# Fitting a nanobody to CutA1

How does a binder grip a surface where charged, polar and oily groups sit side by side? This site on CutA1, a divalent ion tolerance protein from Actinomycetes, spans two helices and nearby loops. Covering its nonpolar parts can pay, but polar groups stripped of water need new partners.

Target: MCQVSDYVQVSTAAPSRDVAVELAQQAVGRRLAAGAQIVGPVTSVFWHLGEQGVGEEWQVLLYTTLARYPDLEACLHQAHPWTSPQVTAVPVVKGATGYLNWVSRTVDDA

Starting nanobody: QVQLVESGGGLVQPGRSLRLSCAASGYDEEILLMAWYRQAPGKQRELVASIYLSGTTEYADSVKGRFTISRDNGKNTVYLQMNSLKPEDTAVYYCNVGRDDYWGQGTQVTVSS

This is the structural model for those sequences.
């Protein structure tokens, strides 16, 4: 049987640190994520218009519940300067109980 | 009824400047992200510049250092100051808010000698 975690780590990439901060603040400020971390700069290797490119990006890591993920995804898409940004989620397989409870309380506090 | 009205385009010589403006109406709340796109004949529409309510900006590499995006939050109006114009900047320029599918008629910018 496949089990689905109640918690997810969500990631998106930004073209600059300032945009990454903007995305994180929108998500956390609306309580769509309990917290966010920005990692960067990172080297991004990609295909663009049939050519392989190399660039610099900032990752935004966000923590939330599976239940809140659809609203978080919508928020990130609306706030992102790119038309088709990466917005992906991975399950939190295990975590410290106090931390996960805090995530739930934070994103359920309307 | 949401409306986006672009203006300020025209025919100019290379190296000259233009200032575009776009007024957004019909929105109940302040608009988080406003942007300028352009589309040249036979090409896909591309992002030129964007600006957040906070003032944070982002530019396409082809216009960095030449174009400046700004906004008047009280009027939901976004501007694009285009300096050092090149023939490659020739396109119809559109503004967009929230990256939705609504597009006005745009304003033509032609850079030619």
């Amino acid at each position: 049987m496949c089990q689905v975690s109640d918690y997810v780590q969500v990631s998106t990439a930004a073209p600059s640190r300032d945009v990454a901060v903007e995305l994180a603040q929108q998500a956390v400020g609306r309580r769509l994520a309990a917290g966010a971390q920005i990692v960067g700069p990172v080297t991004s290797v990609f295909w663009h218009l049939g050519e392989q490119g190399v660039g610099e990006e900032w990752q935004v890591l966000l923590y939330t519940t599976l239940a809140r993920y659809p609203d978080l995804e919508a928020c990130l898409h609306q706030a992102h300067p790119w038309t088709s940004p990466q917005v992906t989620a991975v399950p939190v397989v295990k975590g410290a109980t106090g931390y996960l409870n805090w995530v739930s309380r934070t994103v359920d506090d309307a | 009824q949401v409306q986006l009205v672009e203006s300020g385009g025209g025919l100019v010589q290379p190296g000259r400047s233009l200032r575009l403006s776009c007024a957004a109406s019909g929105y109940d709340e302040e608009i988080l992200l406003m942007a300028w796109y352009r589309q040249a004949p036979g090409k896909q529409r591309e992002l030129v510049a964007s600006i957040y309510l906070s003032g944070t900006t982002e530019y396409a590499d082809s216009v960095k250092g030449r174009f400046t995006i700004s906004r008047d939050n009280g009027k939901n109006t976004v501007y694009l100051q285009m300096n050092s114009l090149k023939p490659e900047d020739t396109a119809v320029y559109y503004c967009n808010v929230g990256r939705d599918d609504y597009w006005g008629q745009g304003t033509q910018v032609t850079v030619s000698s």

Every structure here is computed, and every gain or loss in binding is a prediction rather than a measurement. Numbering is sequential along each chain, without an antibody scheme. Each variant is built on and compared with the best design so far, called the template, and all mutations are in the nanobody.

## E to D at position 29, R to K at position 99

Problem: What comes of charge-preserving swaps in CDR1 and CDR3?

Solution: The variant scores above the start and becomes the template. The start has no reliable placement on the target. Now K99 packs against target Q78 and hydrogen-bonds to the backbone of target H77, H80 and W82, while D29 makes no lasting contact. Lysine's positive tip plausibly suits the carbonyls exposed where a helix ends, though neither mutation is tested alone.

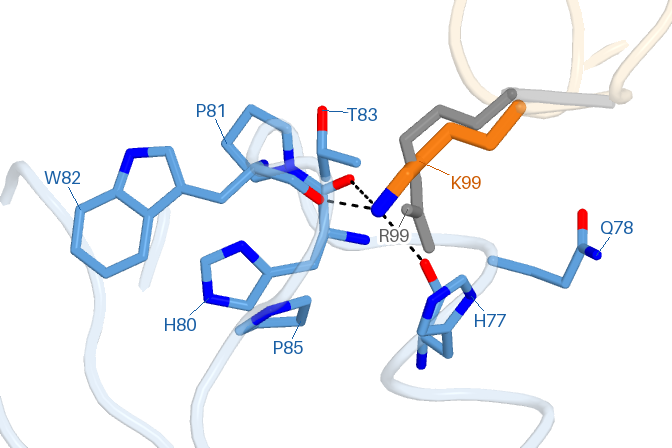
R to K at position 99 near target H77, H80 and W82, with the old side chain gray, the new one orange and the target's residues blue. In every panel, a dashed line is a polar contact in that particular model; the text follows the consensus of the predictions, so the two can differ.

## Y to I at position 52, S to G at position 54

Problem: How does CDR2 fare with two fewer hydroxyls?

Solution: This variant scores far below the template and cannot be placed with confidence. In the template, Y52 lies against target V19, E22 and A79 and hydrogen-bonds to the A79 backbone, while S54 bonds to target E22. Neither new side chain can form such bonds.

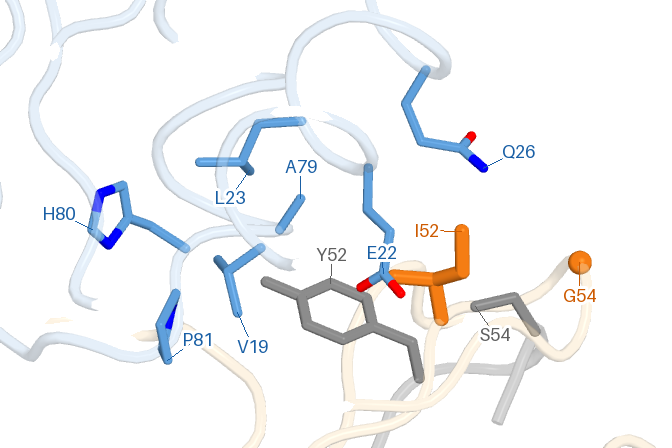
Y to I at position 52 and S to G at position 54, near target V19, E22 and A79.

## Y to Q at position 52, T to Y at position 56

Problem: What if CDR2 carries its tyrosine further along?

Solution: The pair scores far below the template, with no dependable pose. Glutamine can donate a hydrogen bond but lacks the broad face of Y52. Tyrosine is also much bulkier than T56, which rests on target D18. Either change could be responsible.

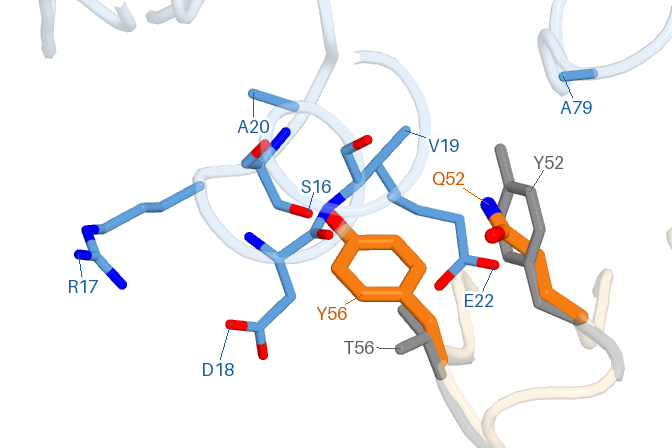
Y to Q at position 52 and T to Y at position 56, overlaid on the earlier pose near target D18, V19 and E22.

## L to T at position 32, Y to T at position 52

Problem: What do threonines in CDR1 and CDR2 offer?

Solution: They score far below the template, and the pose becomes uncertain. The template's L32 packs against target Q26 and A79, and Y52 also covers A79. Shortening both probably leaves too little nonpolar surface there.

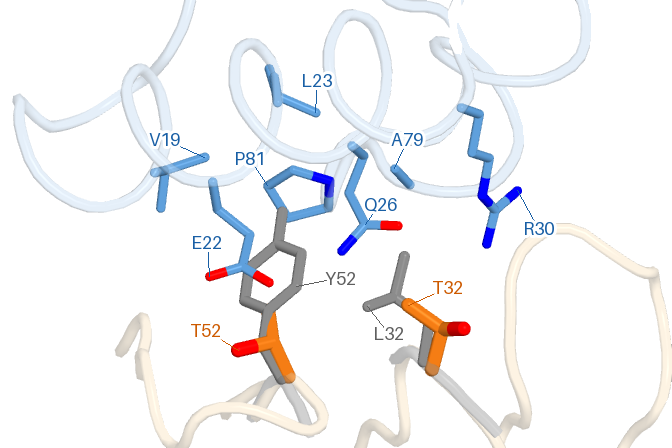
L to T at position 32 and Y to T at position 52, overlaid on the earlier pose near target E22, Q26 and A79.

## L to Y at position 33

Problem: What does a larger side chain do here in CDR1?

Solution: On its own, it scores far below the template. L33 only grazes target Q78 through P81, and with tyrosine no convincing pose remains. The ring may be too large for the available space.

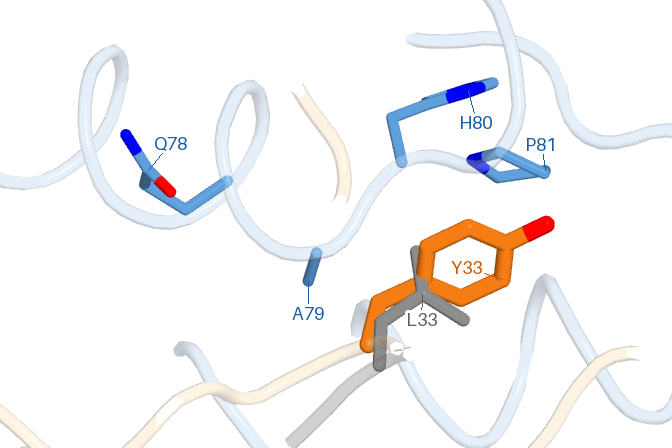
L to Y at position 33, beside target Q78 through P81.

## L to T at position 32, K to H at position 99

Problem: How do threonine in CDR1 and histidine in CDR3 compare?

Solution: The variant scores below the template. T32 trades leucine's packing for a hydrogen bond to target R30, and the nanobody's L33 settles against target A79. H99 packs against target H77, Q78, H80 and W82 and keeps the backbone bonds to H80 and W82, but loses the one to H77. Shorter and mostly neutral, histidine may suit the carbonyls less well, although T32 could also contribute.

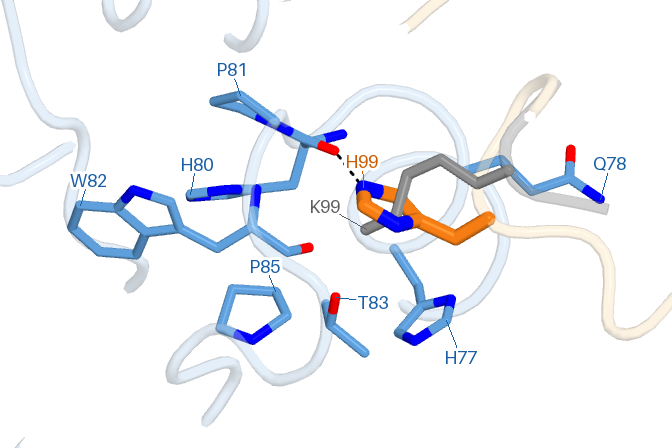
K to H at position 99, among target H77, Q78, H80 and W82.

## Y to S at position 52

Problem: What happens when a hydroxyl stays but its ring goes?

Solution: Serine scores far below the template and yields no trustworthy pose. This single mutation shows that the prediction depends on Y52. Serine is presumably too short to cover target V19 and E22 or reach the target's A79 backbone.

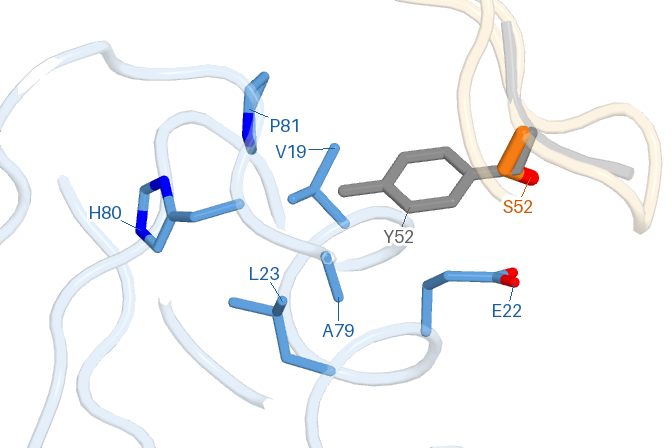
Y to S at position 52, overlaid on the earlier pose near target V19, E22 and A79.

## S to W at position 50, E to Y at position 58

Problem: What do two more aromatic residues bring to CDR2?

Solution: The variant scores above the template and replaces it. S50 only brushes target P81, whereas W50 packs against A79, H80 and P81. E58 lies on target P15 and hydrogen-bonds to S16; Y58 keeps P15, adds P81 and bonds to target W82 instead. Aromatic faces stack well on prolines, which may outweigh the nanobody's L32 leaving target A79.

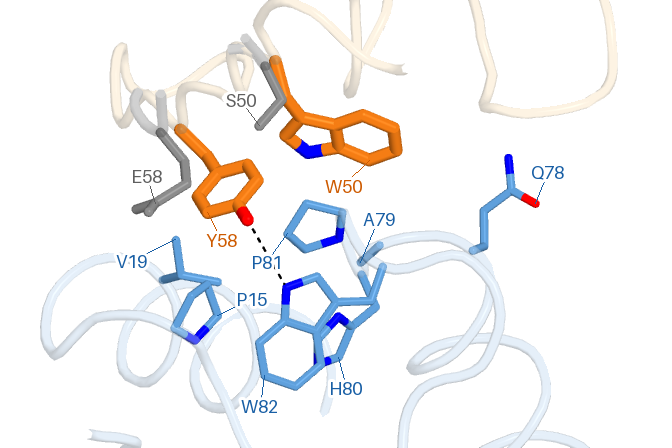
S to W at position 50 and E to Y at position 58, near target P15, P81 and W82.

## G to N at position 98

Problem: What follows when this CDR3 glycine gains a side chain?

Solution: Asparagine scores above the template and is carried forward. Both residues hydrogen-bond to target Q78 through their own backbone, so the contacts do not explain the gain. A less flexible loop is one possibility.

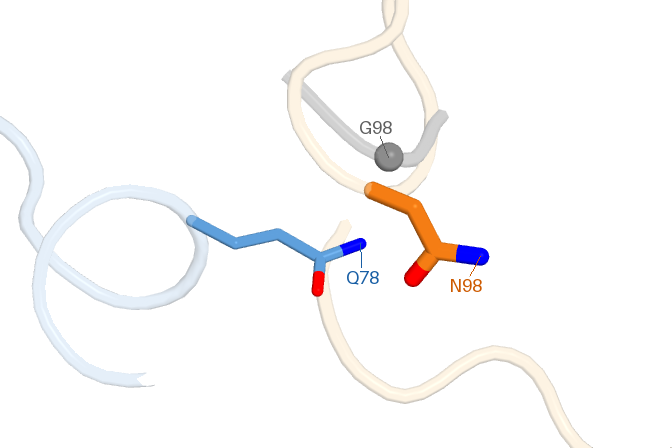
G to N at position 98, beside target Q78.

## L to A at position 33, T to V at position 56

Problem: What results from trimming CDR1 and making CDR2 less polar?

Solution: Scoring above the template, this variant takes its place. A33 gives up leucine's packing on target A79. V56 loses threonine's hydrogen bond to target E22 but stays on D18 and adds V19, a natural nonpolar partner. The nanobody's Y52 and Y58 gain packing on target V19 and W82, respectively. CDR2 may sit more snugly, but the credit cannot be divided.

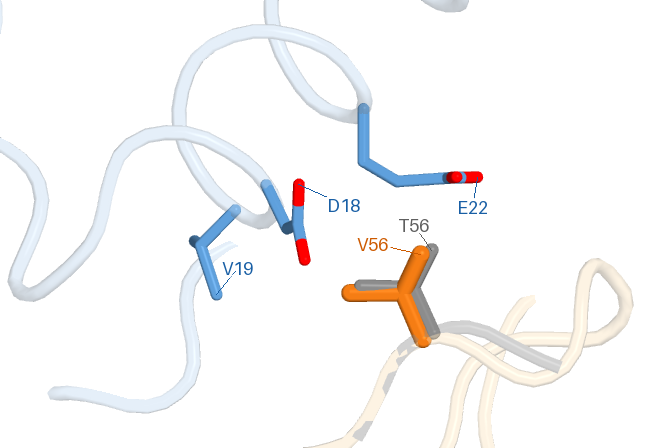
T to V at position 56, near target D18, V19 and E22.

## Y to H at position 52, Y to I at position 58

Problem: How do a smaller ring and a branched chain compare with these tyrosines?

Solution: They score far below the template, leaving the placement unresolved. Histidine has less reach than Y52 toward target A79. Isoleucine offers neither the flat face that Y58 lays on target P15, P81 and W82 nor a group to hydrogen-bond with W82.

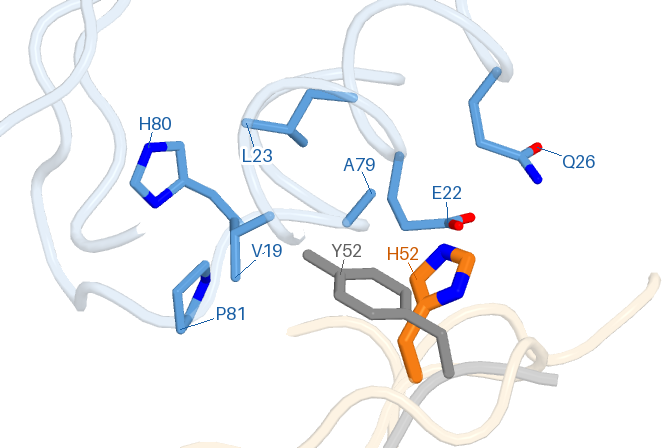
Y to H at position 52, near target V19, E22 and A79.

## L to F at position 32, Y to F at position 58

Problem: What does phenylalanine do at both sites?

Solution: The variant scores about level with the template, which stays. F58 keeps the packing on target P15, P81 and W82 without the hydrogen bond. L32 only skims target Q26 and R30, whereas F32 packs against Q78 and A79, and the nanobody's D100 gains a bond to Q78. Either the hydroxyl of Y58 matters little or these gains offset its loss.

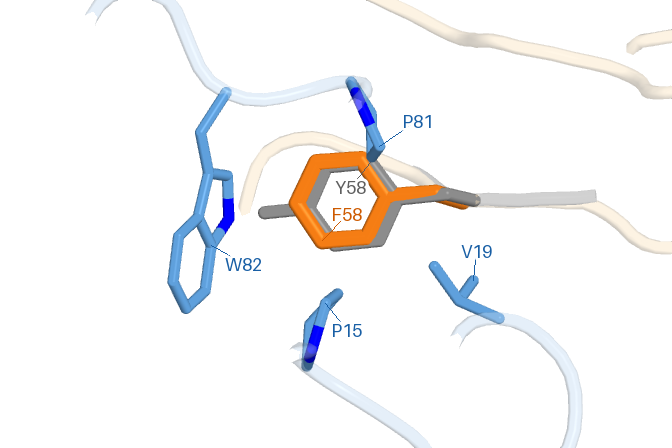
Y to F at position 58, near target P15, P81 and W82.

## Y to W at position 52, Y to L at position 58

Problem: What if one tyrosine grows while the other shrinks?

Solution: The result scores far below the template. W52 keeps target V19, E22 and the backbone bond to A79, but its packing shifts from A79 to P81. L58 retains only target P81. The nanobody's V56 leaves target D18 and V19, and K99 shifts its packing from target Q78 to H77. A new salt bridge from nanobody E30 to target R30 apparently cannot make up for the poorer fit.

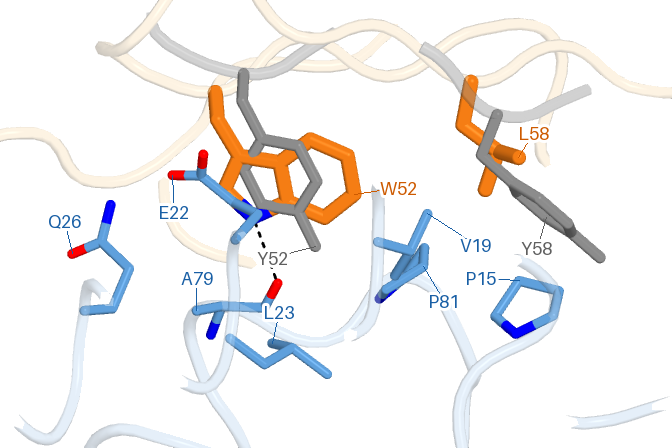
Y to W at position 52 and Y to L at position 58, near target P15, V19 and P81.

## N to H at position 98, K to Q at position 99

Problem: How does CDR3 respond to a different polar pair?

Solution: It scores below the template. H98 loses the backbone bond to target Q78 and hardly meets that residue. Q99 bonds to the backbone of target H80, P81 and W82, but gives up the H77 bond and Q78 packing. As with H99, the missing charge may matter, though H98 clouds the comparison.

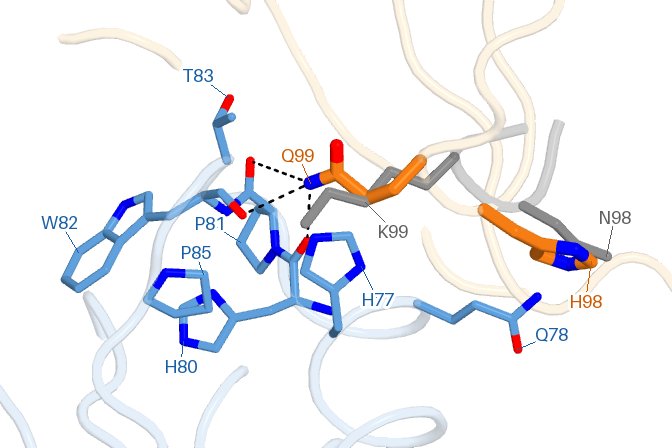
N to H at position 98 and K to Q at position 99, near target H77, Q78 and W82.

## Y to D at position 52, N to D at position 98

Problem: What is the effect of two added negative charges?

Solution: The variant scores far below the template and has no credible pose. Aspartate lacks the ring and donor with which Y52 engages target A79, and would sit near acidic target E22. Any separate effect of D98 near target Q78 is unknown.

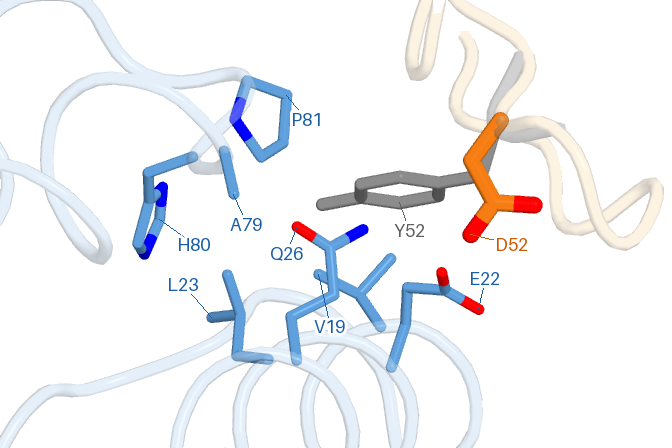
Y to D at position 52, overlaid on the earlier pose near target V19, E22 and A79.

## W to S at position 50, V to I at position 56

Problem: What happens when serine returns and valine lengthens?

Solution: Together they score far below the template. S50 only grazes target P81, giving up tryptophan's cover of A79 through P81, and I56 keeps target D18 but not V19. The nanobody's Y52 also loses target V19, and Y58 loses both packing and bonding with target W82. W50 may therefore support its neighbours.

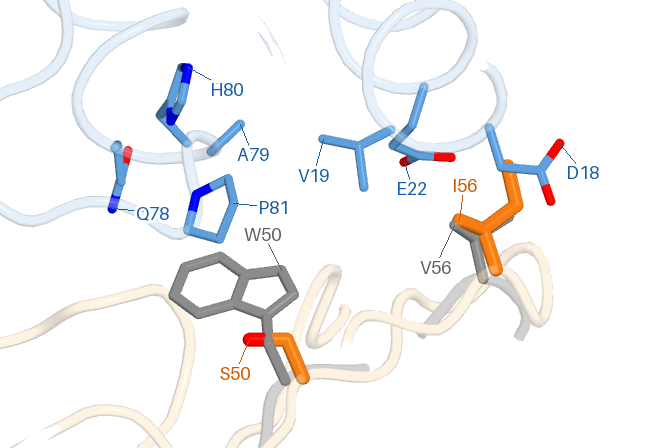
W to S at position 50 and V to I at position 56, near target D18, V19 and P81.

## V to I at position 56

Problem: What does isoleucine do alone?

Solution: It scores about even with the template, which is retained. I56 again keeps target D18 and loses V19, at little apparent cost. That points to the removal of W50 as the main cause of the previous variant's large drop.

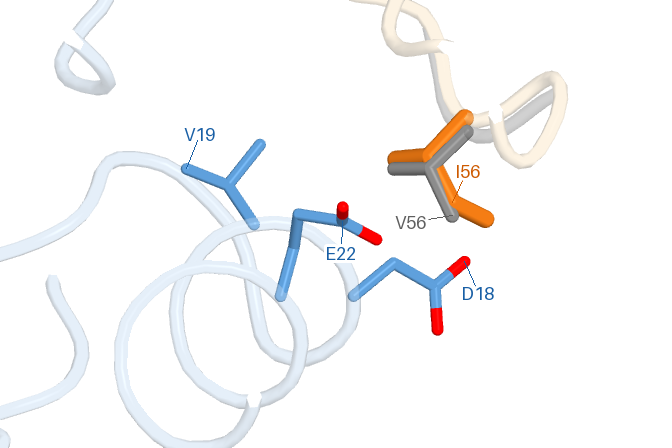
V to I at position 56, near target D18, V19 and E22.

## What this target wants

The best design carries D29, A33, W50, V56, Y58, N98 and K99. It scores far above the start, and its interface is predicted with confidence.

Final nanobody: QVQLVESGGGLVQPGRSLRLSCAASGYDDEILAMAWYRQAPGKQRELVAWIYLSGVTYYADSVKGRFTISRDNGKNTVYLQMNSLKPEDTAVYYCNVNKDDYWGQGTQVTVSS

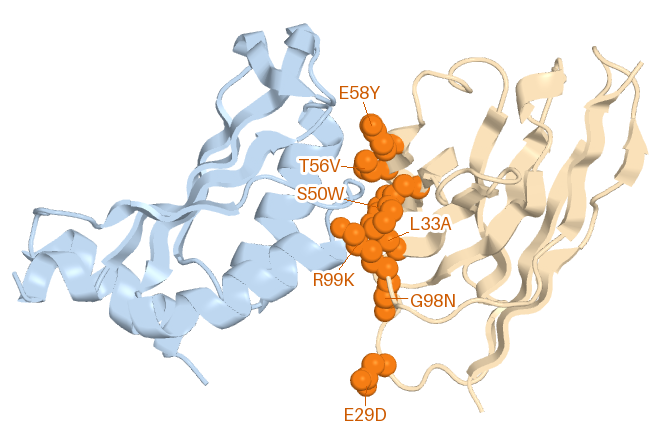
The final complex, with the target pale blue, the nanobody pale orange and side chains that differ from the start as orange spheres.

The predictions favor an aromatic CDR2. Y52 covers target V19, E22 and A79 and bonds to the A79 backbone, W50 covers target A79 through P81, and position 58 lays a ring on target P15, P81 and W82. That ring is tyrosine, though phenylalanine holds level alongside F32. Around these, framework L47 packs on target P81, S54 bonds to target E22, and valine or isoleucine at position 56 rests on target D18. In CDR3, the predictions favor N98 beside target Q78 and lysine at position 99, reaching the backbone where the target's helix ends.

They argue against replacing Y52, since every variant that does so scores far below its template, although only serine is tested alone. They also disfavor serine in place of W50 and tyrosine at position 33. Less certainly, because these come paired with other mutations, they disfavor aliphatic residues at position 58 and histidine or glutamine at position 99.